Minibinder against a DUF4259 domain protein: mutant notes

Target, DUF4259 domain-containing protein (Gammaproteobacteria), possibly one domain of it: MGTWGKITASLSIDVLSRYEASETCKSLITEDELPSQSIDKLASEGSPFDAVQFICHGLGARDSIFFGVKSLELRNDAWSSLEKLALAASQEWVFEPDEVSRIRAHKLSSRLGLRSGPSWLAEAVFWSGSGSISGVDEEPLLPPEYLYARAVCAAIATSAVLPPWPSDVPGSARFYEQVLTIGRGIVNGSAA
Binder, starting design, 63 residues: MKERLKKKFEELAKLAPKNDPSQEYKYIVSLPKEVFTKYDKYFSKGTLKMFESLVEFLLEELS

A model of the two together, with the target as the first chain:
């Protein structure tokens, strides 16, 4: 699979313009690099999380949140009942994005309080860009561009460390290896 | 509420460097502060309560 159609920019530097990338990330990425080259470079010469940030901001909202869903499913046996509901709500929105599912995701995120990955991912759905994020009595305001991607990054980062890994299990390094395998699949247009 | 939340972010910023947290903890500590600082006019009271809940949680985790 050779298409990079899921990344919404032709060049890696255009993805970097969407967020406040680290100085390390900016120094590693050259003007001519394609997103495929940069993902692998960030993973090996930067950090796995640098690559995660790049992927999240390179994808549109629906694909980025799908990346979040698949990544958090790696820890399905760690989530509480409410967290599982939030993750399921995010998945439902990915399959049929509409205002009802976007608002339901926000309600679940509110109950969870951004204290876990599933809460952050449901908030990414709320920030996806299709509807207002202001109060019901306030002027409608669409979220800033790429705010969804900041939230997907938070969902993955939180899930890498919480709940804590058992001391006899590989932990976050193995999690990131699997996350990046998923991310590469989505970016290439493969099923994750 | 915004002033209370701002003070809590300031308290959290003092704790995070002291505990030398992972890259992930540094991100989840810094993100809500950055988003609140840049975009507070976008958020409902409910969302601000969510940020407050998160900050309280992080203060406990890093203390």
């Amino acid at each position: 699979m050779g298409t990079w159609g899921k990344i919404t920019a032709s060049l890696s530097i255009d993805v970097l313009s969407r967020y406040e990338a680290s100085e390390t990330c900016k120094s590693l990425i050259t003007e001519d690099e394609l997103p495929s080259q940069s993902i692998d470079k960030l993973a090996s010469e930067g950090s796995p999380f640098d690559a995660v940030q790049f992927i999240c901001h390179g994808l549109g909202a629906r694909d980025s949140i799908f990346f979040g869903v698949k990544s958090l499913e790696l820890r399905n046996d760690a989530w509480s009942s409410l967290e599982k509901l939030a993750l399921a709500a995010s998945q439902e929105w990915v399959f049929e994005p509409d205002e009802v599912s976007r608002i339901r995701a926000h309600k679940l995120s509110s109950r969870l309080g951004l204290r876990s990955g599933p809460s952050w991912l449901a908030e990414a759905v709320f920030w996806s860009g299709s509807g207002s994020i202001s109060g019901v009595d306030e002027e409608p305001l669409l979220p800033p561009e790429y705010l969804y991607a900041r939230a997907v990054c938070a969902a993955i980062a939180t899930s890498a460390v919480l709940p804590p890994w058992p001391s006899d299990v590989p932990g976050s390094a193995r999690f990131y290896e699997q996350v990046l395998t998923i991310g590469r699949g989505i970016v290439n247009g493969s099923a994750a | 509420m915004k002033e209370r939340l701002k003070k809590k972010f300031e308290e959290l910023a003092k704790l995070a460097p002291k505990n030398d947290p992972s890259q992930e903890y540094k991100y989840i500590v810094s993100l809500p502060k950055e988003v609140f600082t840049k975009y507070d006019k976008y958020f409902s009271k409910g969302t601000l309560k969510m940020f407050e809940s998160l900050v309280e949680f992080l203060l406990e985790e890093l203390s």

The site on the target was largely greasy and aromatic. Its helices supplied Phe49, Trp120, Trp127, Leu147, Ala154, Ala157 and Val161, and its loops added Leu114, Leu141, Pro143, Pro144 and Leu162. Charge was sparse but well placed: Glu20 and Arg150 lay near the binder's second helix, and Arg115 near its third. The starting binder met this surface with helix 2, helix 3 and the loops leading into and out of helix 2.

Structures and outcomes alike were computed, the outcomes coming from a model's own judgement of each interface; nothing was measured, and whether any of these designs binds is unknown. Each mutant was built on the current lead, which at first was the starting design.

The first mutant carried one edit, Y27F, on binder helix 2. With Y27F in place, the target was predicted to be engaged far worse than by the current lead, so Tyr27 stayed. Tyr27 had packed against the target's Phe49, Cys153 and Ala154 and hydrogen-bonded to the backbone of Arg150. Phe27 kept all the packing but, having no hydroxyl, lost the hydrogen bond, which probably accounts for much of the drop.

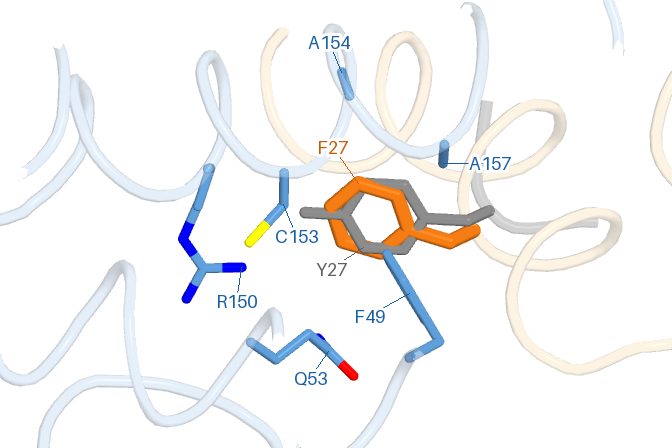
Close-up of Y27F, with the old side chain in gray, the new one in orange and target residues including Phe49, Arg150, Cys153 and Ala154 in blue. These views use one predicted model apiece and draw its polar contacts as dashes; the text follows the consensus of the predictions, so the two can differ.

The next edit was F57Y, on helix 3. Provided F57Y was present, the binder's hold on the target was predicted to stay about the same, and the lead was left unchanged. Phe57 had packed on the target's Arg115 and Leu162; Tyr57 kept Arg115 and lost Leu162. A likely reading is that the aromatic ring beside Arg115 mattered more than the contact with Leu162.

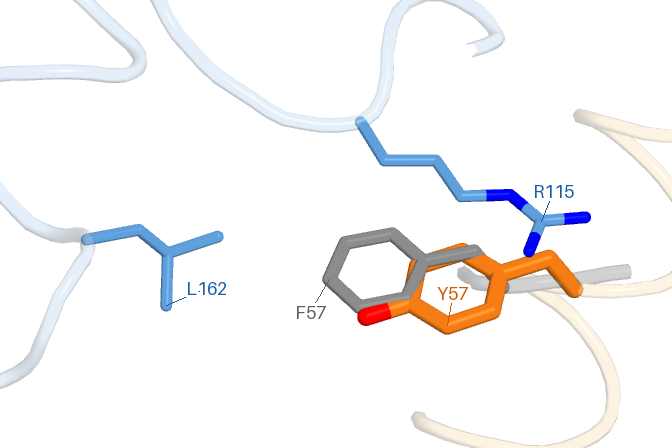
Close-up of F57Y, with the target's Arg115 and Leu162.

The same position was then edited to leucine, F57L. The predicted grip of this mutant on the target loosened badly, and the edit was not kept. Leu57 still touched Arg115 and lost Leu162, the same local contacts as Tyr57 had shown. What leucine lacks is the ring, whose electron-rich face suits a positively charged neighbor, and that is the probable difference.

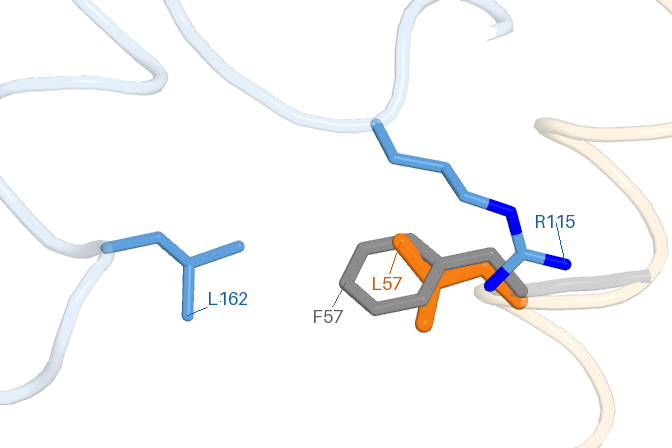
Close-up of F57L, with the target's Arg115 and Leu162.

Three edits came together in the next mutant: E24L in the loop before helix 2, Y27W on helix 2 and F57Y on helix 3. For this mutant, binding was expected to be far weaker than the current lead's, and all three were dropped. In the lead, Glu24 packed on the target's Ala157, Val161 and Tyr176 and hydrogen-bonded to Tyr176. The model found no reliable placement for the mutant, so there are no new contacts to compare. F57Y had been neutral alone, which points toward E24L, Y27W or the combination, without saying which.

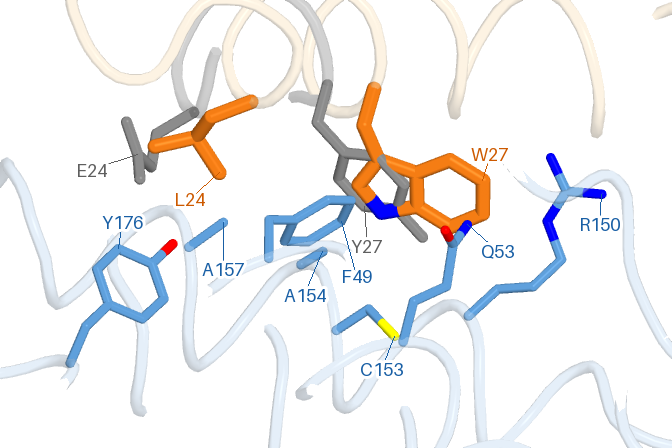
Close-up of Y27W and E24L, with target residues including Phe49, Arg150, Ala154 and Tyr176.

Q23K, in the loop before helix 2, was tried alone. Relative to the current lead, Q23K made the predicted interaction with the target stronger, and it was carried forward as the new lead. Gln23 had hydrogen-bonded to the target's Ser47 and packed on Phe49, whereas Lys23 held no steady contact. Nearby, Ile28 gained Val161 and Leu31 gained Phe49 and Cys153, while Glu24 lost Ala157 and Tyr176. The added greasy packing from helix 2 may have helped, but the contacts do not fully explain the gain.

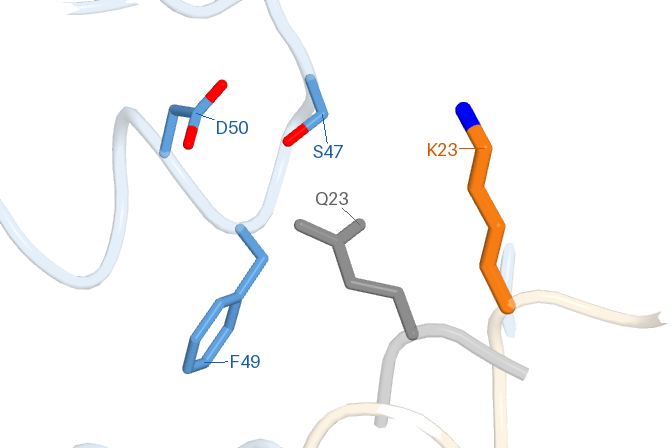
Close-up of Q23K, with the target's Ser47, Phe49 and Asp50.

The next mutant combined Y39R on helix 2 with F51I and S53P on helix 3. The predicted effect of the three edits on binding was strongly detrimental, and the lead stood. Tyr39 had packed on the target's Pro144 and Leu147, Phe51 on Trp120, and Ser53 had hydrogen-bonded to Arg115 through both its side chain and its backbone. No dependable pose emerged for the mutant. Proline inside a helix tends to disrupt it, so S53P is a plausible contributor, though the edits were not separated.

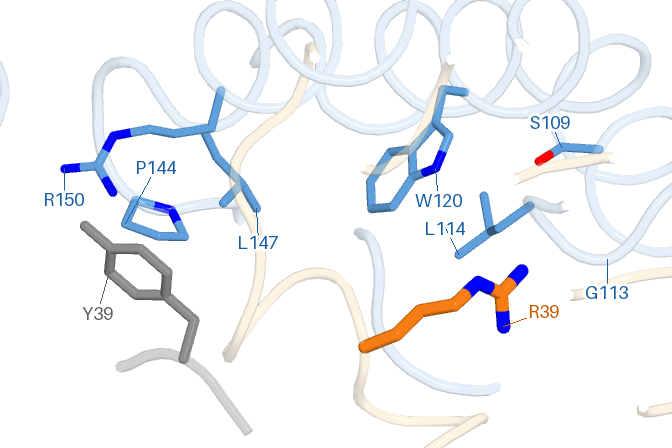
Close-up of Y39R, the mutant laid onto the earlier design's pose, with target residues including Trp120, Pro144, Leu147 and Arg150.

V35I on helix 2 was then combined with G46D and L54M, both on helix 3. With these edits in place, the target was predicted to be engaged better than by the current lead, and all three were carried forward. Ile35 kept Val35's packing on the target's Trp127 and Arg150 and added Trp120. Asp46 only grazed His106, where Gly46 had made no steady contact. Met54 kept Leu114, gave up Trp120 and gained a backbone-to-backbone hydrogen bond with Gly113. The larger side chain at 35 may have filled the tryptophan surface better, but the gain belongs to the set.

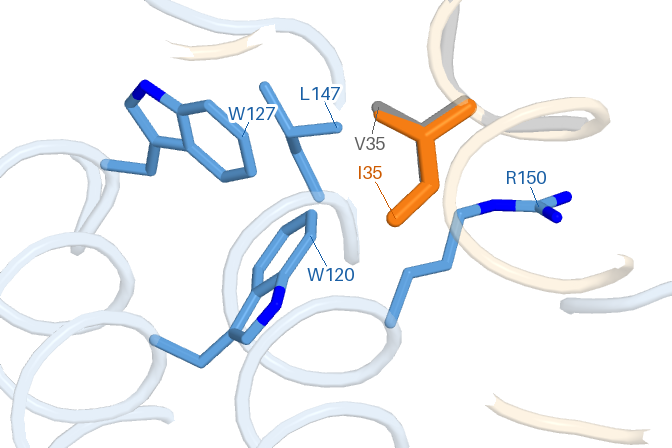
Close-up of V35I, with the target's Trp120, Trp127, Leu147 and Arg150.

T47V, on helix 3, was a single edit to this new lead. Provided T47V was present, the binder's hold on the target was predicted to loosen, and Thr47 was retained. Both side chains lay only loosely against the target's His106, Glu123 and Trp127. Valine is about the same size but has no hydroxyl, so the loss of polarity near His106 and Glu123 may have counted; the contacts themselves hardly changed.

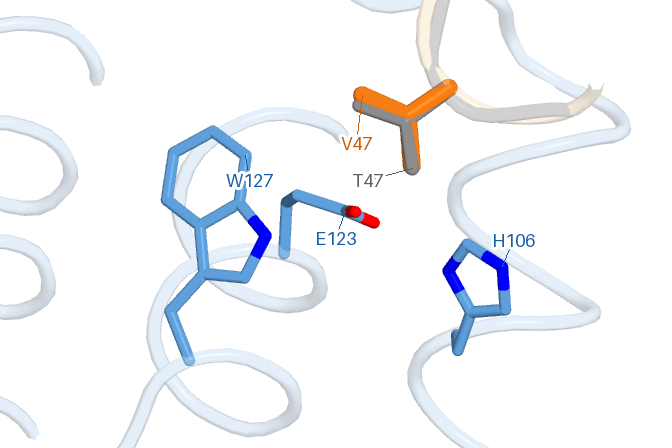
Close-up of T47V, with the target's His106, Glu123 and Trp127.

Next came Y42L on helix 2 with T47V and F57L on helix 3. The predicted grip of this mutant on the target loosened severely, and none of the edits was kept. The binder settled in a different pose. Tyr42 had packed on the target's Leu141, Pro143 and Pro144, but Leu42 now met Val161; Val47 met Phe49 and Ala157; Leu57 met Pro144, Leu147 and Arg150. T47V and F57L had each been unfavorable alone, so Y42L cannot be judged from this result.

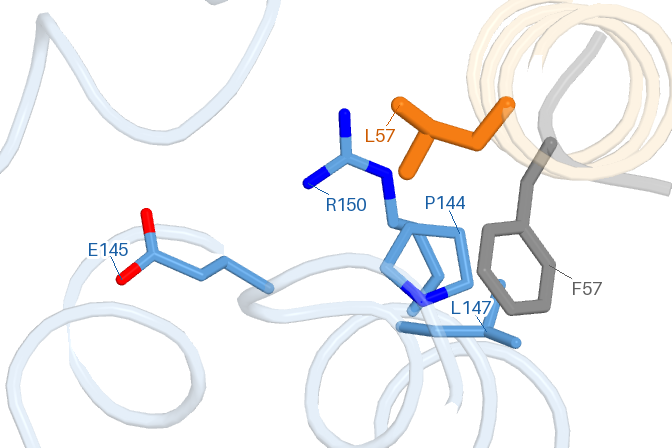
Close-up of F57L, the old binder laid onto the new pose, with the target's Pro144, Glu145, Leu147 and Arg150.

Another three-edit mutant carried K41A and Y42L on helix 2 and M54W on helix 3. For this mutant, we'd have expected binding far weaker than the current lead's, and it was set aside. Ala41 lost a glancing contact with the target's Leu141, and Leu42 lost Pro143. Trp54 packed on Leu114, Arg115 and Trp120 but no longer had the backbone hydrogen bond with Gly113. Extra packing by the bulky tryptophan evidently did not make up for the rest, though which edit cost most is unresolved.

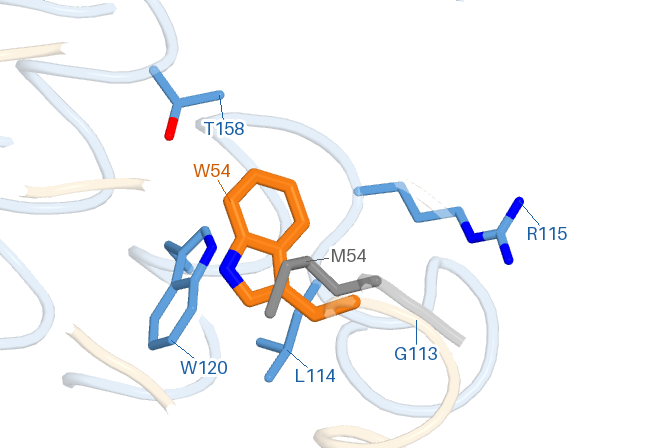
Close-up of M54W, with target residues including Gly113, Leu114, Arg115 and Trp120.

E24Y and F43I, in the loops on either side of helix 2, were joined by F57E on helix 3. Relative to the current lead, the trio made the predicted interaction with the target far weaker, and the lead was unchanged. Glu24 had packed on the target's Val161, Phe43 on Trp127 and Leu147, and Phe57 on Arg115 and Leu162. The mutant had no trustworthy pose. Two aromatic side chains were lost at once, a likely handicap on this surface, but the edits cannot be told apart.

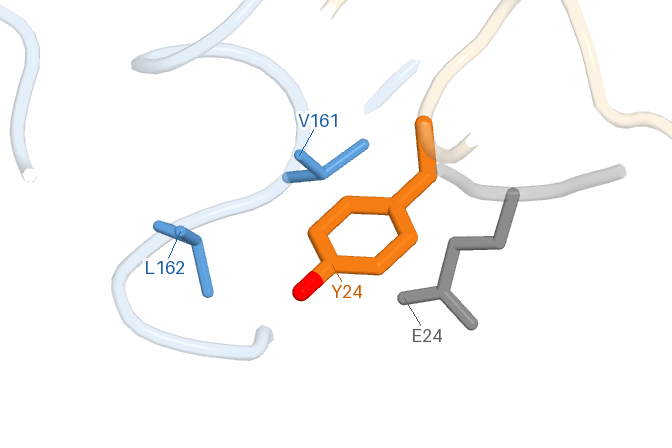
Close-up of E24Y, with the target's Val161 and Leu162.

The following mutant had Y27W and I35P on helix 2 and M54I on helix 3. The predicted effect on binding was heavily detrimental, and the edits were discarded. In the lead, Tyr27 now packed on the target's Phe49 alone, Ile35 on Trp120, Trp127 and Arg150, and Met54 on Leu114. Again the model could not place the mutant with confidence. Proline in the middle of helix 2 is a probable culprit, though not an isolated one.

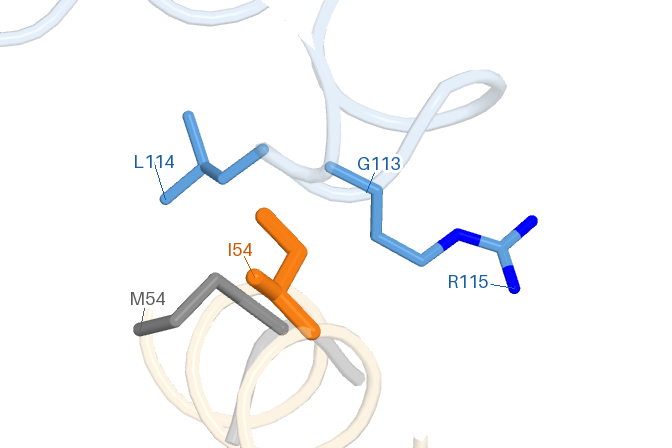
Close-up of M54I, the mutant laid onto the earlier design's pose, with the target's Gly113, Leu114 and Arg115.

F43A, in the loop after helix 2, was made alone. With F43A in place, the target was predicted to be engaged far worse than by the current lead, so Phe43 remained. Phe43 had packed on the target's Trp127 and Leu147; Ala43 reached nothing steadily. The pose shifted, and Ile28 lost Val161 while Leu31 lost Phe49 and Cys153. Alanine is probably too small to fill the place of the ring.

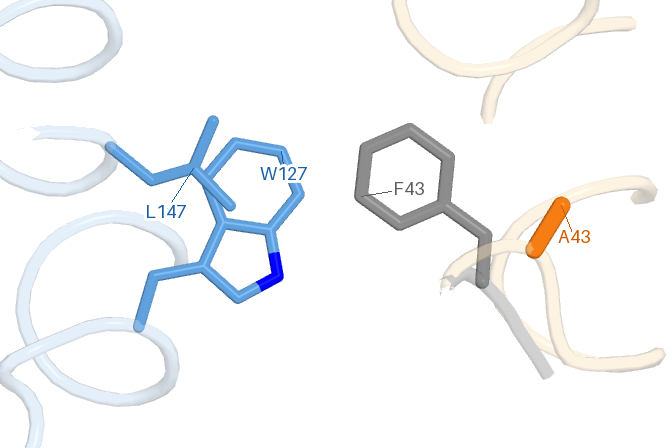
Close-up of F43A, with the target's Trp127 and Leu147.

Y25D and S44Y, in the two loops, were combined with S53Q on helix 3. Provided these edits were present, the binder's hold on the target was predicted to loosen greatly, and the lead held its place. Asp25 made only passing contact with the target's Val161, as Tyr25 had with Leu162. Tyr44 gained packing on Ser134 and Glu138, and Gln53 packed on Gly113. Meanwhile Phe43 lost Leu147, Phe51 lost Trp127 and Phe57 lost Leu162. The new contacts at the edge may have come at the expense of the greasy core.

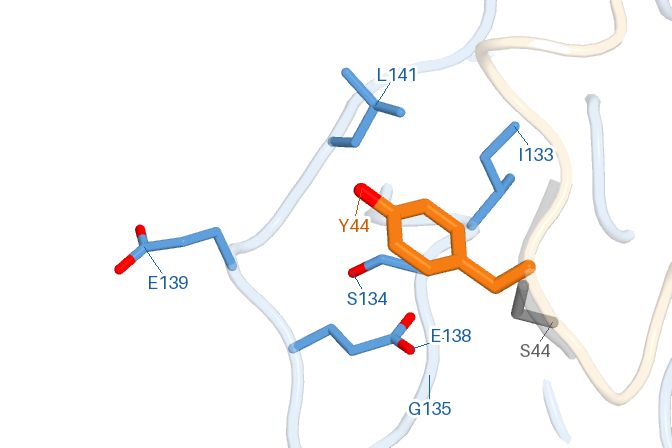
Close-up of S44Y, with target residues including Ser134, Gly135, Glu138 and Leu141.

E24Y returned with K38R on helix 2 and F51R on helix 3. The predicted grip of this mutant on the target loosened, and the edits were not adopted. Tyr24 left Val161 for the target's Ser172, Ala173 and Tyr176. Arg38 preserved Lys38's salt bridge with Glu20. Arg51, however, lost Phe51's packing on Trp120 and Trp127. Putting a charge in place of an aromatic ring there was a likely cost, though E24Y may have shared in it.

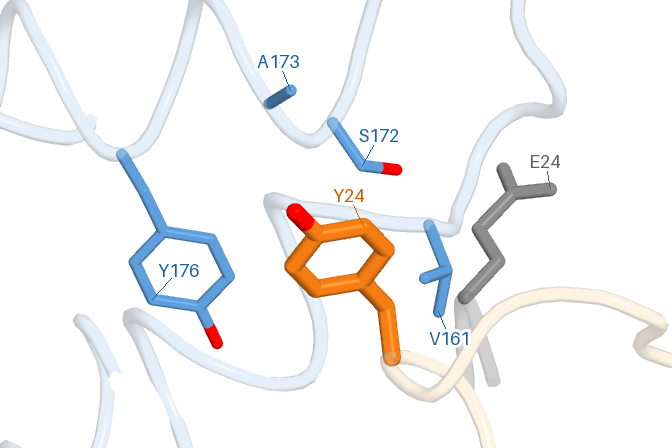
Close-up of E24Y, the old binder laid onto the new pose, with the target's Val161, Ser172, Ala173 and Tyr176.

Y27D was a single edit on helix 2. For this mutant, we'd have expected binding about on par with the current lead's, and Tyr27 was kept. Asp27 still packed on the target's Phe49, the only contact Tyr27 had in this lead. With the earlier hydrogen bond to Arg150 already absent, there was probably less here to lose.

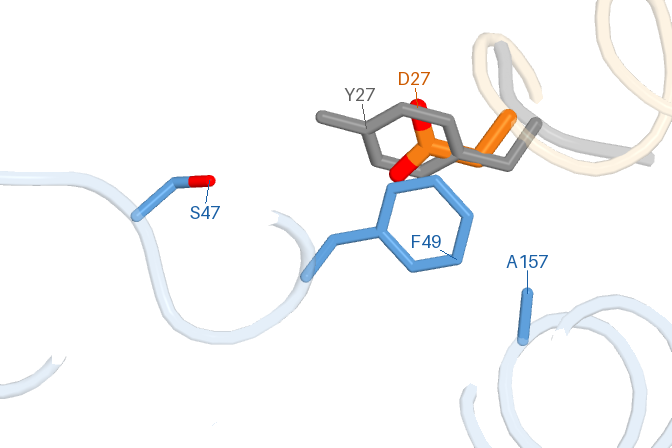
Close-up of Y27D, with the target's Ser47, Phe49 and Ala157.

F57D, on helix 3, was also made alone. Relative to the current lead, F57D made the predicted interaction with the target weaker, and Phe57 stayed. Asp57 kept Arg115 and lost Leu162. Its negative charge should suit Arg115, yet that did not compensate, probably because the aromatic ring was gone.

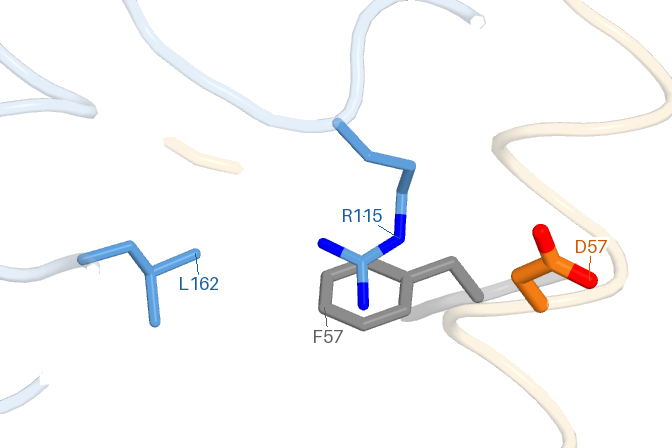
Close-up of F57D, with the target's Arg115 and Leu162.

I28L and K38V on helix 2 were combined with S44R in the loop after it. The predicted effect on binding was strongly detrimental, and the lead was not replaced. Leu28 packed on the target's Ala154 and Thr158 but lost Val161 and Leu162. Val38, uncharged, lost the salt bridge with Glu20, while Arg44 formed one with Glu138. The new charge pair evidently did not offset the other changes, whose separate costs are unknown.

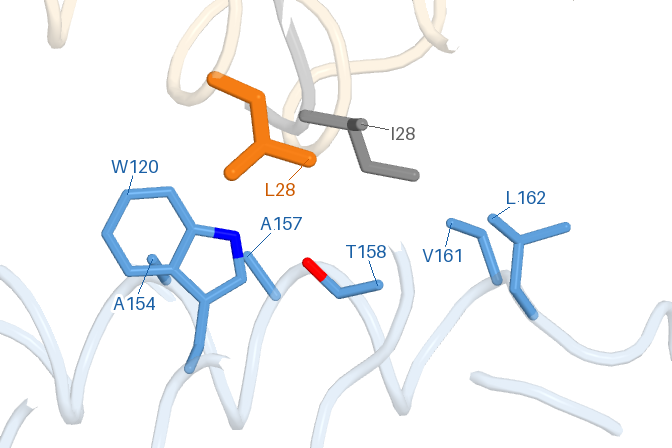
Close-up of I28L, with target residues including Ala154, Thr158, Val161 and Leu162.

The overall best was therefore the lead carrying Q23K, V35I, G46D and L54M, predicted to bind far better than the starting design.

Best design: MKERLKKKFEELAKLAPKNDPSKEYKYIVSLPKEIFTKYDKYFSKDTLKMFESMVEFLLEELS

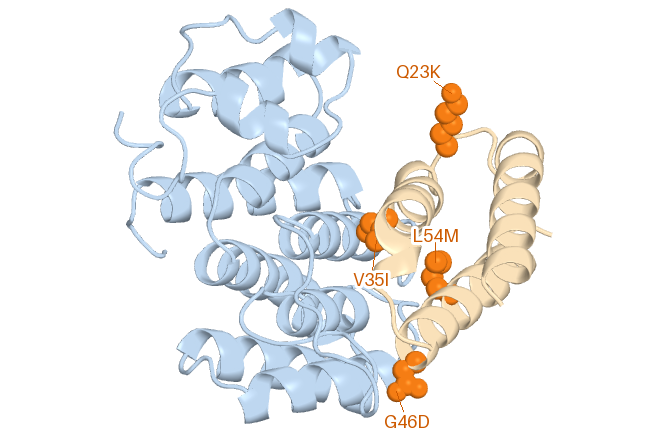
The whole complex, target in pale blue and binder in pale orange, with the side chains that differ from the start shown as orange spheres.

Taken together, the predictions favor a binder that covers this target's greasy, tryptophan-rich surface with well-sized nonpolar and aromatic side chains. Position 43 wants a large aromatic against Trp127 and Leu147; alanine failed there alone. Position 57 wants an aromatic ring by Arg115: tyrosine matched phenylalanine, while leucine and aspartate each fell short. Position 35 appears to suit isoleucine against Trp120 and Trp127, and position 54 methionine beside Gly113 and Leu114, though both arrived in one set with G46D. Phe51, Tyr39, Tyr42 and Ile28 also carry packing worth preserving, but their replacements were tested only in company.

Polar groups need a specific partner. A positive charge at 38 pairs with Glu20, and both lysine and arginine made that salt bridge. Thr47 was preferred to valine despite its light contact. Tyr27 depended on context: its hydroxyl seemed important in the starting design, yet aspartate was tolerated in the later lead. At position 23, lysine was favored even without a steady contact, a reminder that counting local contacts does not always predict the outcome.

The things to avoid are shrinking the aromatics at 43 and 57 and, more tentatively, placing proline within helix 2 or 3, putting a charge at 51, or trading core packing for new contacts at the edge.